# Fitting a minibinder to an AtuA-like ferredoxin-fold protein

An arginine stands out from a β-sheet on our target, offering a binder both a charged tip and a long stem to lie against. The target is an AtuA-like ferredoxin-fold domain-containing protein from Burkholderiaceae, and the design is a 94-residue minibinder.

Target sequence: MEHPLTLKDIALARSGDKGDKVNIGLFAKDAPAFETIRSKVTTTTLKRHFELMPWTDIEVYEVGNIMALNIILSGALPGGGPQSLRVDNLAKTMASALLRMRIS

Starting binder sequence: MSALLQSLQRLMFFFGFADDERGRSVYRRASRLYEEYGRRSAPADADALADELVAILRELLRSDDEDHREIARVLFRQAGLSDRYDEYMRRLNQ

A model of the two together, with the target as the first chain:
Amino acid sequence: MEHPLTLKDIALARSGDKGDKVNIGLFAKDAPAFETIRSKVTTTTLKRHFELMPWTDIEVYEVGNIMALNIILSGALPGGGPQSLRVDNLAKTMASALLRMRIS
Amino acid sequence: MSALLQSLQRLMFFFGFADDERGRSVYRRASRLYEEYGRRSAPADADALADELVAILRELLRSDDEDHREIARVLFRQAGLSDRYDEYMRRLNQ
């Protein structure tokens, strides 16, 4: 039996911060992958997936011309910009955590 | 042609928040190429842009960051450059 599919199988993700927000760019590897992502990655599923992390709101924006989503977690970095390497580790963790979301 | 320009946009989006020198360099190069070739349609311009894009993607394939290597592999395929990728990989095995 194969492992269940996750976003990592069909997409790449990069995250960064601006103020107290985290941005995650989620990139489909091809057009069929993008259709799956559009259907499965929503504010509802993201709030469930990140339920134990600090955020006050989650927004999803389509960037269809490049088969990507722009995901914004507000309130994820209290106090704003990075003063230490801890913020950099959190940003990498967020993208990796997103990619573990199951899609099957 | 359109696939080459879209690949530049994907690089710009992927590296838009880069805080390392390689990522910022890729962003600036992709942005410059997009502006330079964005309104061109001649076949020779497509060949020239493809050469420039391949140069960027090869640099990413040599990165210590697996995400850099993976986005490069994806873009070789999406840009219609799989033959260039296969040739490069064959050379590395020699």

That arginine is target R14, and it shares the site with hydrophobic L12, F27 and I66. The binder meets this surface with helix 1, helix 4 and neighboring loops. Every structure and every verdict on binding here is computed rather than measured. Substitutions are always in the binder, and each mutant is built on and compared with the reference, the best design up to that point.

1. R10→K changes a helix 1 arginine that rests on target I66 and hydrogen-bonds to the backbone of target A28 and I66. For this mutant, predicted affinity holds steady, and the reference keeps its arginine. The lysine lies against target F27 and I66 without either hydrogen bond, which suggests those bonds are dispensable.

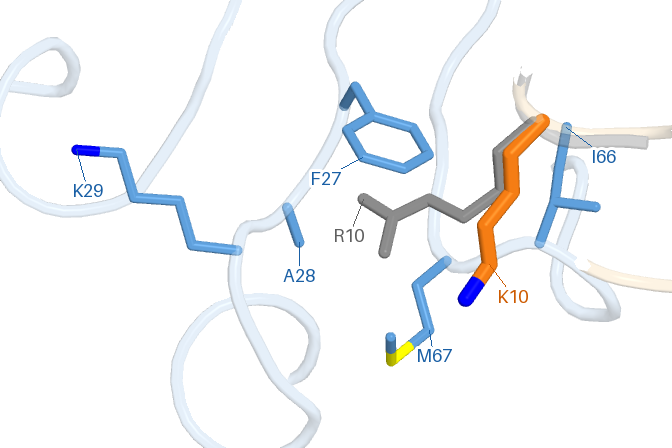
R10→K near target F27, A28 and I66, with the old side chain in gray, the new one in orange and target residues in blue. Throughout, dashed lines are the polar contacts of just the one model drawn; a bond that most other predictions lack is treated as absent in the text.

2. V74→I enlarges a helix 4 valine that touches target K29. If you make this substitution, predicted binding goes up, and the mutant becomes the reference. Isoleucine meets the same lysine, perhaps covering its stem better. Elsewhere, binder F17 gains contact with target R14, I24 and G25, while binder D67 loses its salt bridge to target R14, so the benefit may not be purely local.

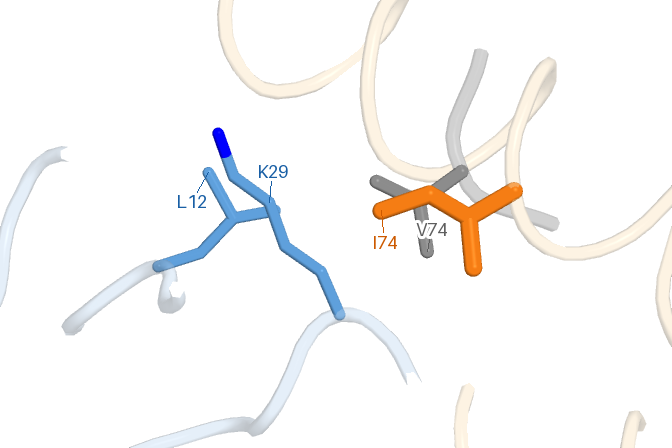
V74→I beside target L12 and K29.

3. F17→W alters the loop after helix 1, where phenylalanine nestles among target R14, S15, N23, I24 and G25. There is reason to expect weaker binding, so phenylalanine stays. Tryptophan only grazes target K18 and N23. Its double ring is probably too bulky to settle into the same spot.

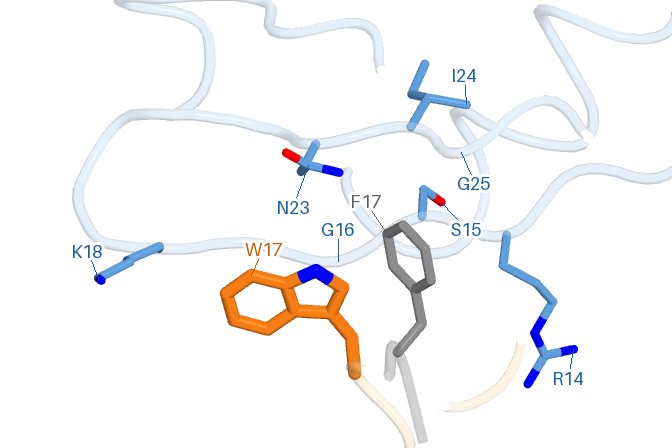
F17→W with target R14, S15, K18, N23 and G25.

4. I71→M replaces a helix 4 isoleucine that sits against target L12 and F27. Edited this way, the binder is predicted to bind more strongly, and methionine joins I74 in the reference. Its partners are unchanged, so the contacts alone do not explain the gain. A longer, more flexible side chain may fit them more comfortably.

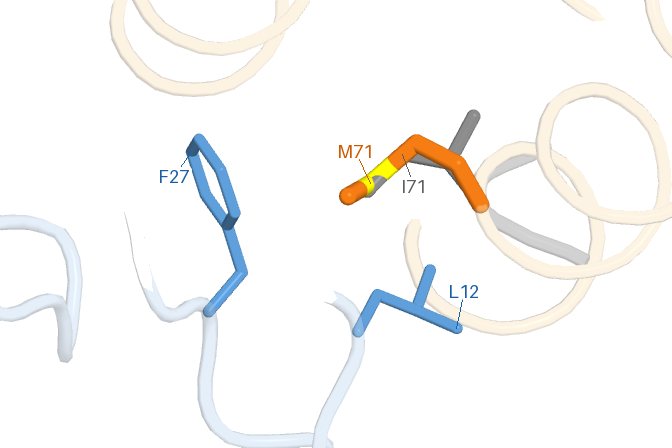
I71→M facing target L12 and F27.

5. R10→Y puts a ring in place of the arginine that bonds to the backbone of target A28 and I66. The change seems to do little to modelled binding and is not kept. Tyrosine leans on target F27 and I66. Binder M71 loses touch with target L12 and F27, and binder Q78 trades its hydrogen bond to target K29 for contact with target M67. Gains and losses may roughly cancel.

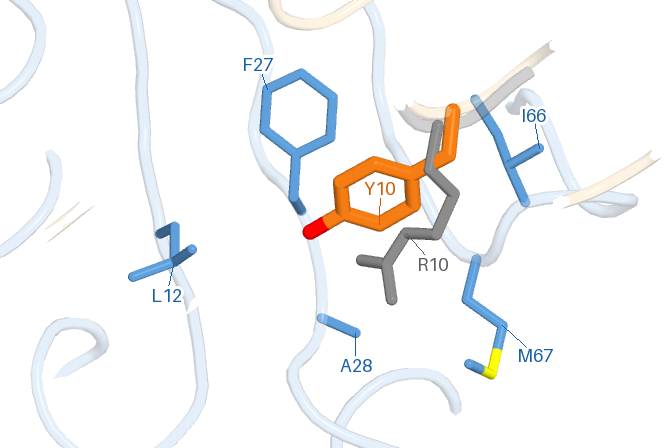
R10→Y among target L12, F27, A28, I66 and M67.

6. F14→M/F17→L removes two rings: F14, in helix 1, lies against target R14 and F27, while F17 covers target R14, S15 and N23 through G25. Think of the pair as a large downgrade to predicted binding, leaving the reference as it is. Methionine reaches only target R14, and leucine touches target G16 and N23. Reduced packing is a plausible cause, though this mutant cannot divide the blame.

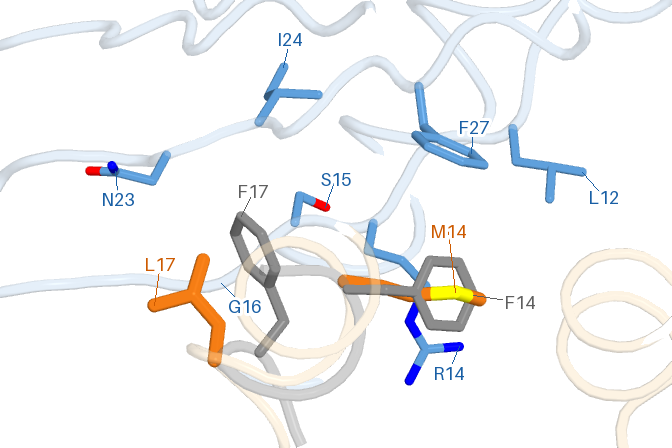
F14→M/F17→L over target R14, S15, G16, N23 and F27.

7. M71→V shortens the methionine spanning target L12 and F27. Computed affinity declines, and methionine is retained. Valine still meets target L12 but falls short of F27, and binder F13 loses contact with target N70. With methionine ahead of both isoleucine and valine, this position appears to reward reach, or an unbranched residue better suited to a helix.

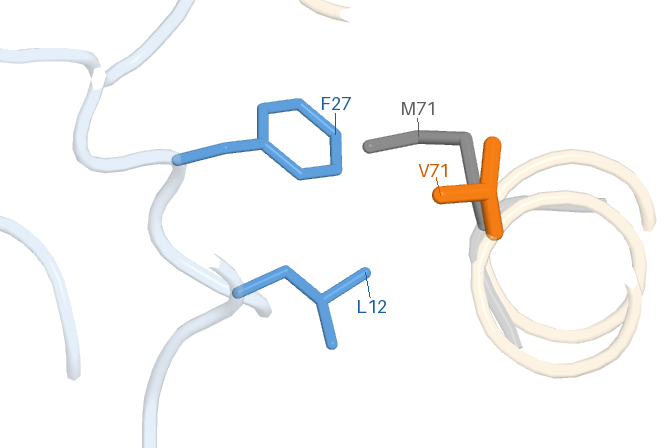
M71→V next to target L12 and F27.

8. F14→L exchanges the ring lying on target R14 and F27 for a smaller hydrophobic group. Make this substitution and predicted binding drops sharply, so it is set aside. Leucine keeps both partners, but its neighbors rearrange: among other shifts, binder F13 leaves target F27 and binder R10 loses its bond to target A28. A flat ring may fill this space in a way that a branched chain cannot.

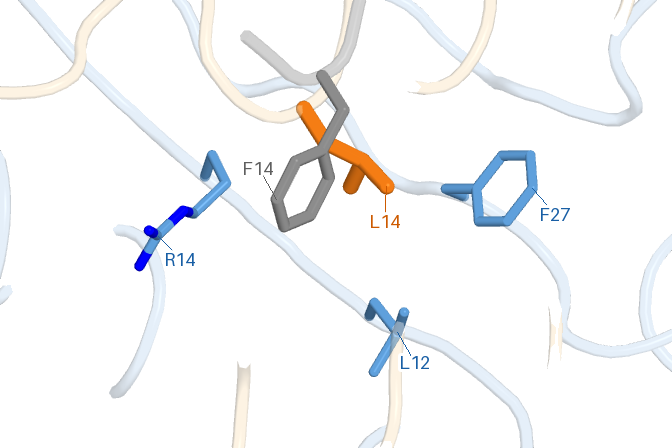
F14→L against target L12, R14 and F27.

9. Q9→P/R10→Q changes two helix 1 residues that touch target I66. Binder Q9 also hydrogen-bonds to target N65, and R10 to the backbone of target A28 and I66. We can expect weaker binding, and neither substitution is kept. Proline merely brushes target I66, while the new glutamine keeps the contact and bond with I66 alone. Binder Q78 also loses its bond to target K29. Proline, which tends to disrupt helices, is the likelier culprit, but it is not tested alone.

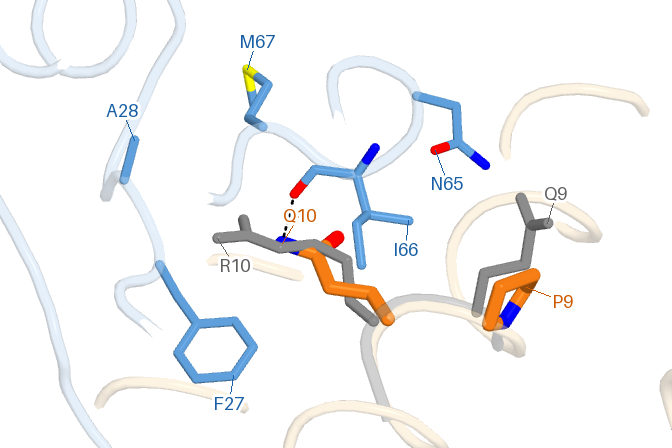
Q9→P/R10→Q alongside target F27, A28, N65 and I66.

10. D19→P removes a loop aspartate that sits near another negative charge, target D88. With this substitution, the binder is predicted to bind less strongly, so aspartate remains. Proline finds no lasting partner, while binder F17 gains target F27 and binder F13 loses target G25. Relieving charge repulsion would ordinarily help, so the cost may lie in the shape of the loop.

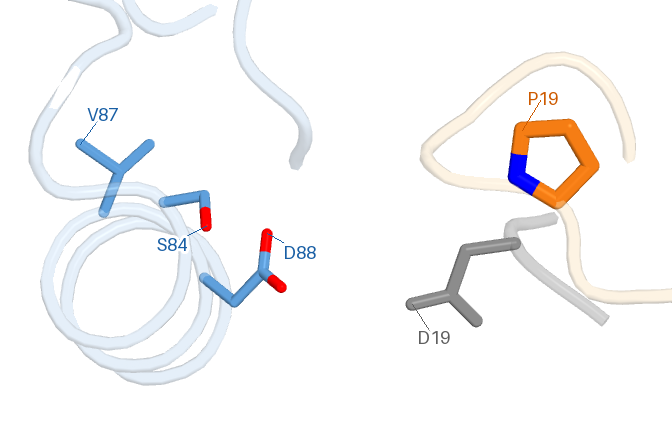
D19→P near target S84, V87 and D88.

11. F14→D puts a negative charge where the ring meets target R14 and F27. The change seems to hurt predicted binding badly and is dropped. The binder can no longer be placed reliably on the target, so there are no new contacts to interpret. A nearby arginine is apparently not enough to make an acid a substitute for the ring.

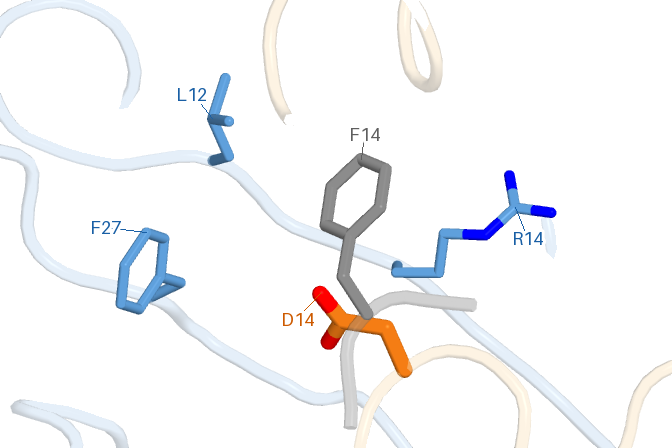
F14→D with target L12, R14 and F27.

12. F17→H brings a smaller, more polar ring to the patch formed by target R14, S15 and N23 through G25. Think of it as a downgrade to modelled binding, so the reference stands. Histidine touches target G16 and N23 and hydrogen-bonds to the latter, and binder D67 regains its salt bridge with target R14. These polar gains seem not to repay the lost hydrophobic cover.

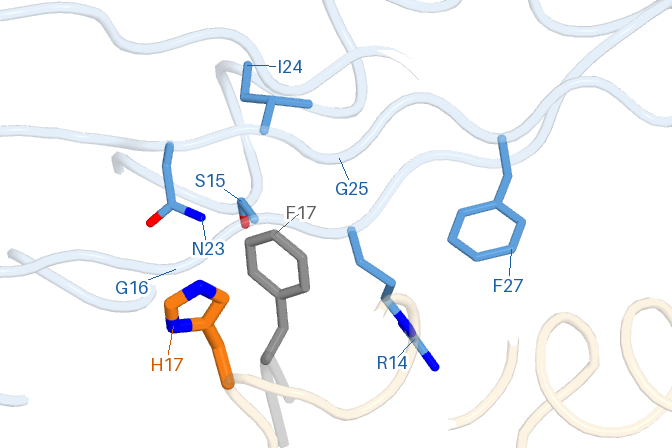
F17→H above target R14, S15, G16, N23 and G25.

13. F17→S strips away the ring covering that same target patch, from R14 and S15 across to G25. Predicted affinity falls for this mutant, and it is not adopted. Serine only skims target S15, G16 and N23, although target R14 gains a salt bridge from binder D67 and a hydrogen bond from binder H68. Again, polar contacts look like a poor trade for nonpolar bulk.

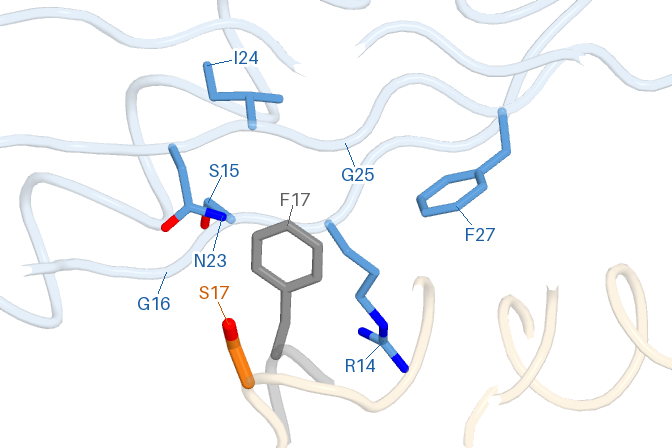
F17→S beside target R14, S15, G16, N23 and G25.

14. F14→S/Q78→A removes both the ring on target R14 and F27 and a helix 4 glutamine that hydrogen-bonds to the backbone of target K29. If you make both substitutions, computed binding goes far down, and the reference is unchanged. No trustworthy bound arrangement emerges. The other F14 mutants point to the missing ring, though a contribution from Q78→A cannot be excluded.

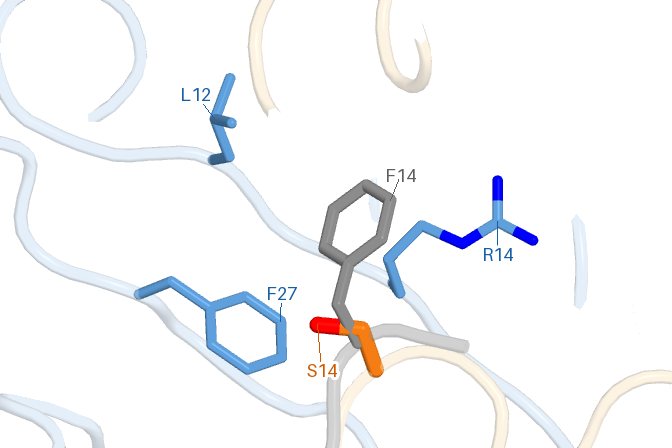
F14→S near target L12, R14 and F27.

15. D19→A trims the aspartate near target D88 to a methyl group. There is reason to expect this to weaken binding, so it is not carried forward. Alanine makes no consistent contact with the target, and the contacts do not explain the loss. Since both alanine and proline fall short, aspartate may support the loop or offer a favorable charge interaction.

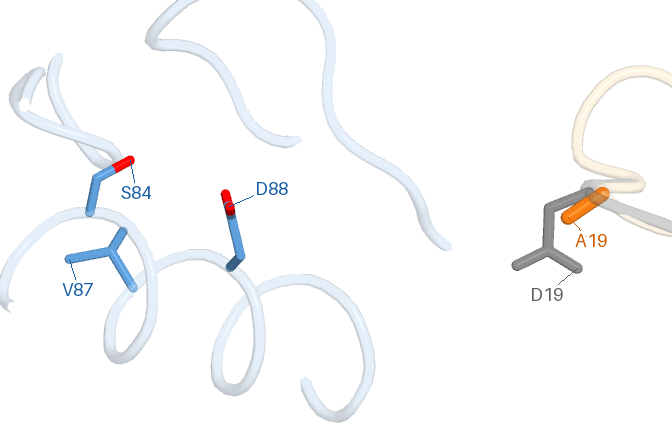
D19→A opposite target S84, V87 and D88.

16. F17→I swaps the ring on target R14, S15 and N23 through G25 for a branched hydrophobic chain. So edited, the binder is predicted to bind about as strongly, and the reference keeps phenylalanine. Isoleucine touches only target S15, but target R14 gains a backbone hydrogen bond with binder F14 and a salt bridge with binder D20. A moderately sized nonpolar residue may suffice when its neighbors compensate.

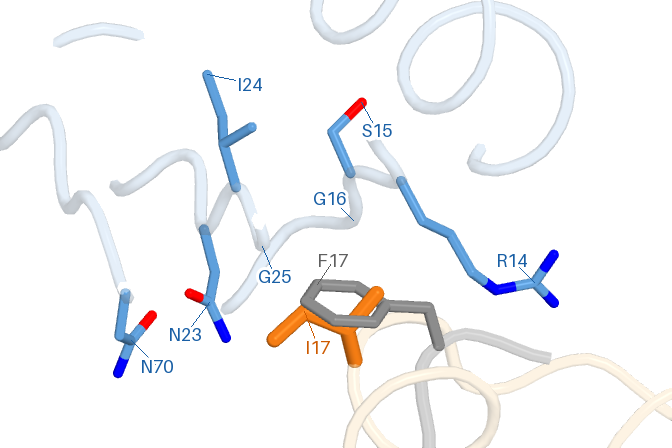
F17→I among target R14, S15, G16, N23 and G25.

17. F13→M/G16→E changes a helix 1 phenylalanine resting on target G25, F27, I66, A68 and N70, along with a loop glycine that has no regular partner. The pair seems to help predicted binding, and this mutant becomes the reference. Methionine lies against target F27, V63, A68 and N70, and glutamate forms a salt bridge with target K18. Binder D67 again pairs with target R14, while binder F17 trades target R14 and G25 for target G16. The new charge pairs, the repacking or both could be responsible.

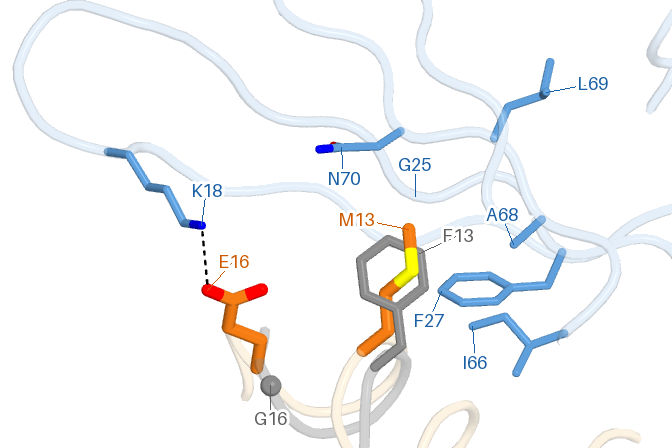
F13→M/G16→E with target K18, G25, F27, I66, A68 and N70.

18. R10→F replaces an arginine that now touches target F27 and I66 and still bonds to the backbone of target A28 and I66. Think of this as neutral for predicted binding, so arginine stays. Phenylalanine contacts only target F27, while binder Q9 slips off target I66 and binder M71 off target L12 and F27. As with tyrosine, packing by the ring may offset the losses.

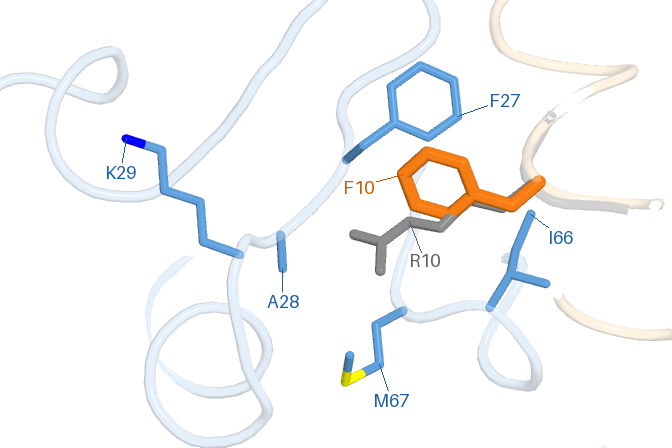
R10→F beside target F27, A28, K29, I66 and M67.

The best design overall is mutant 17, which carries F13→M/G16→E/I71→M/V74→I. It is predicted to bind far better than the starting design, and its interface is modelled with confidence.

Final binder sequence: MSALLQSLQRLMMFFEFADDERGRSVYRRASRLYEEYGRRSAPADADALADELVAILRELLRSDDEDHREMARILFRQAGLSDRYDEYMRRLNQ

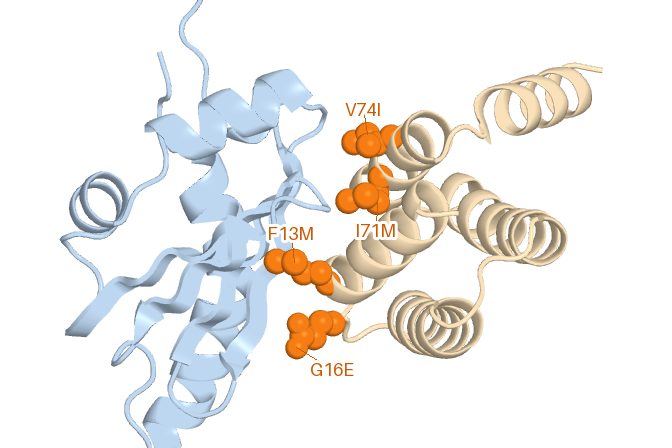
The whole final complex, with the target in pale blue, the binder in pale orange and the side chains that differ from the start as orange spheres.

Above all, the predictions favor phenylalanine at binder position 14, against target L12, R14 and F27. Every mutant lacking it fares far worse, even with leucine in its place. Position 17 suits a medium-sized hydrophobic residue, either phenylalanine or isoleucine. On helix 4, the preferred residues are methionine at 71, reaching target L12 and F27, and isoleucine at 74, along target K29.

Around that core, the predictions favor binder M13 on the sheet together with binder E16 opposite target K18, though these are tested only as a pair. They also favor keeping binder D19, which forms a salt bridge with target K92 in the final model. Binder D65 and D67 pair with target R14 there, but neither is varied. Position 10 is forgiving, accepting arginine, lysine, tyrosine or phenylalanine. The changes to avoid in the binder are losing the ring at 14, tryptophan or a polar residue at 17, alanine or proline at 19, valine at 71 and, probably, proline at 9.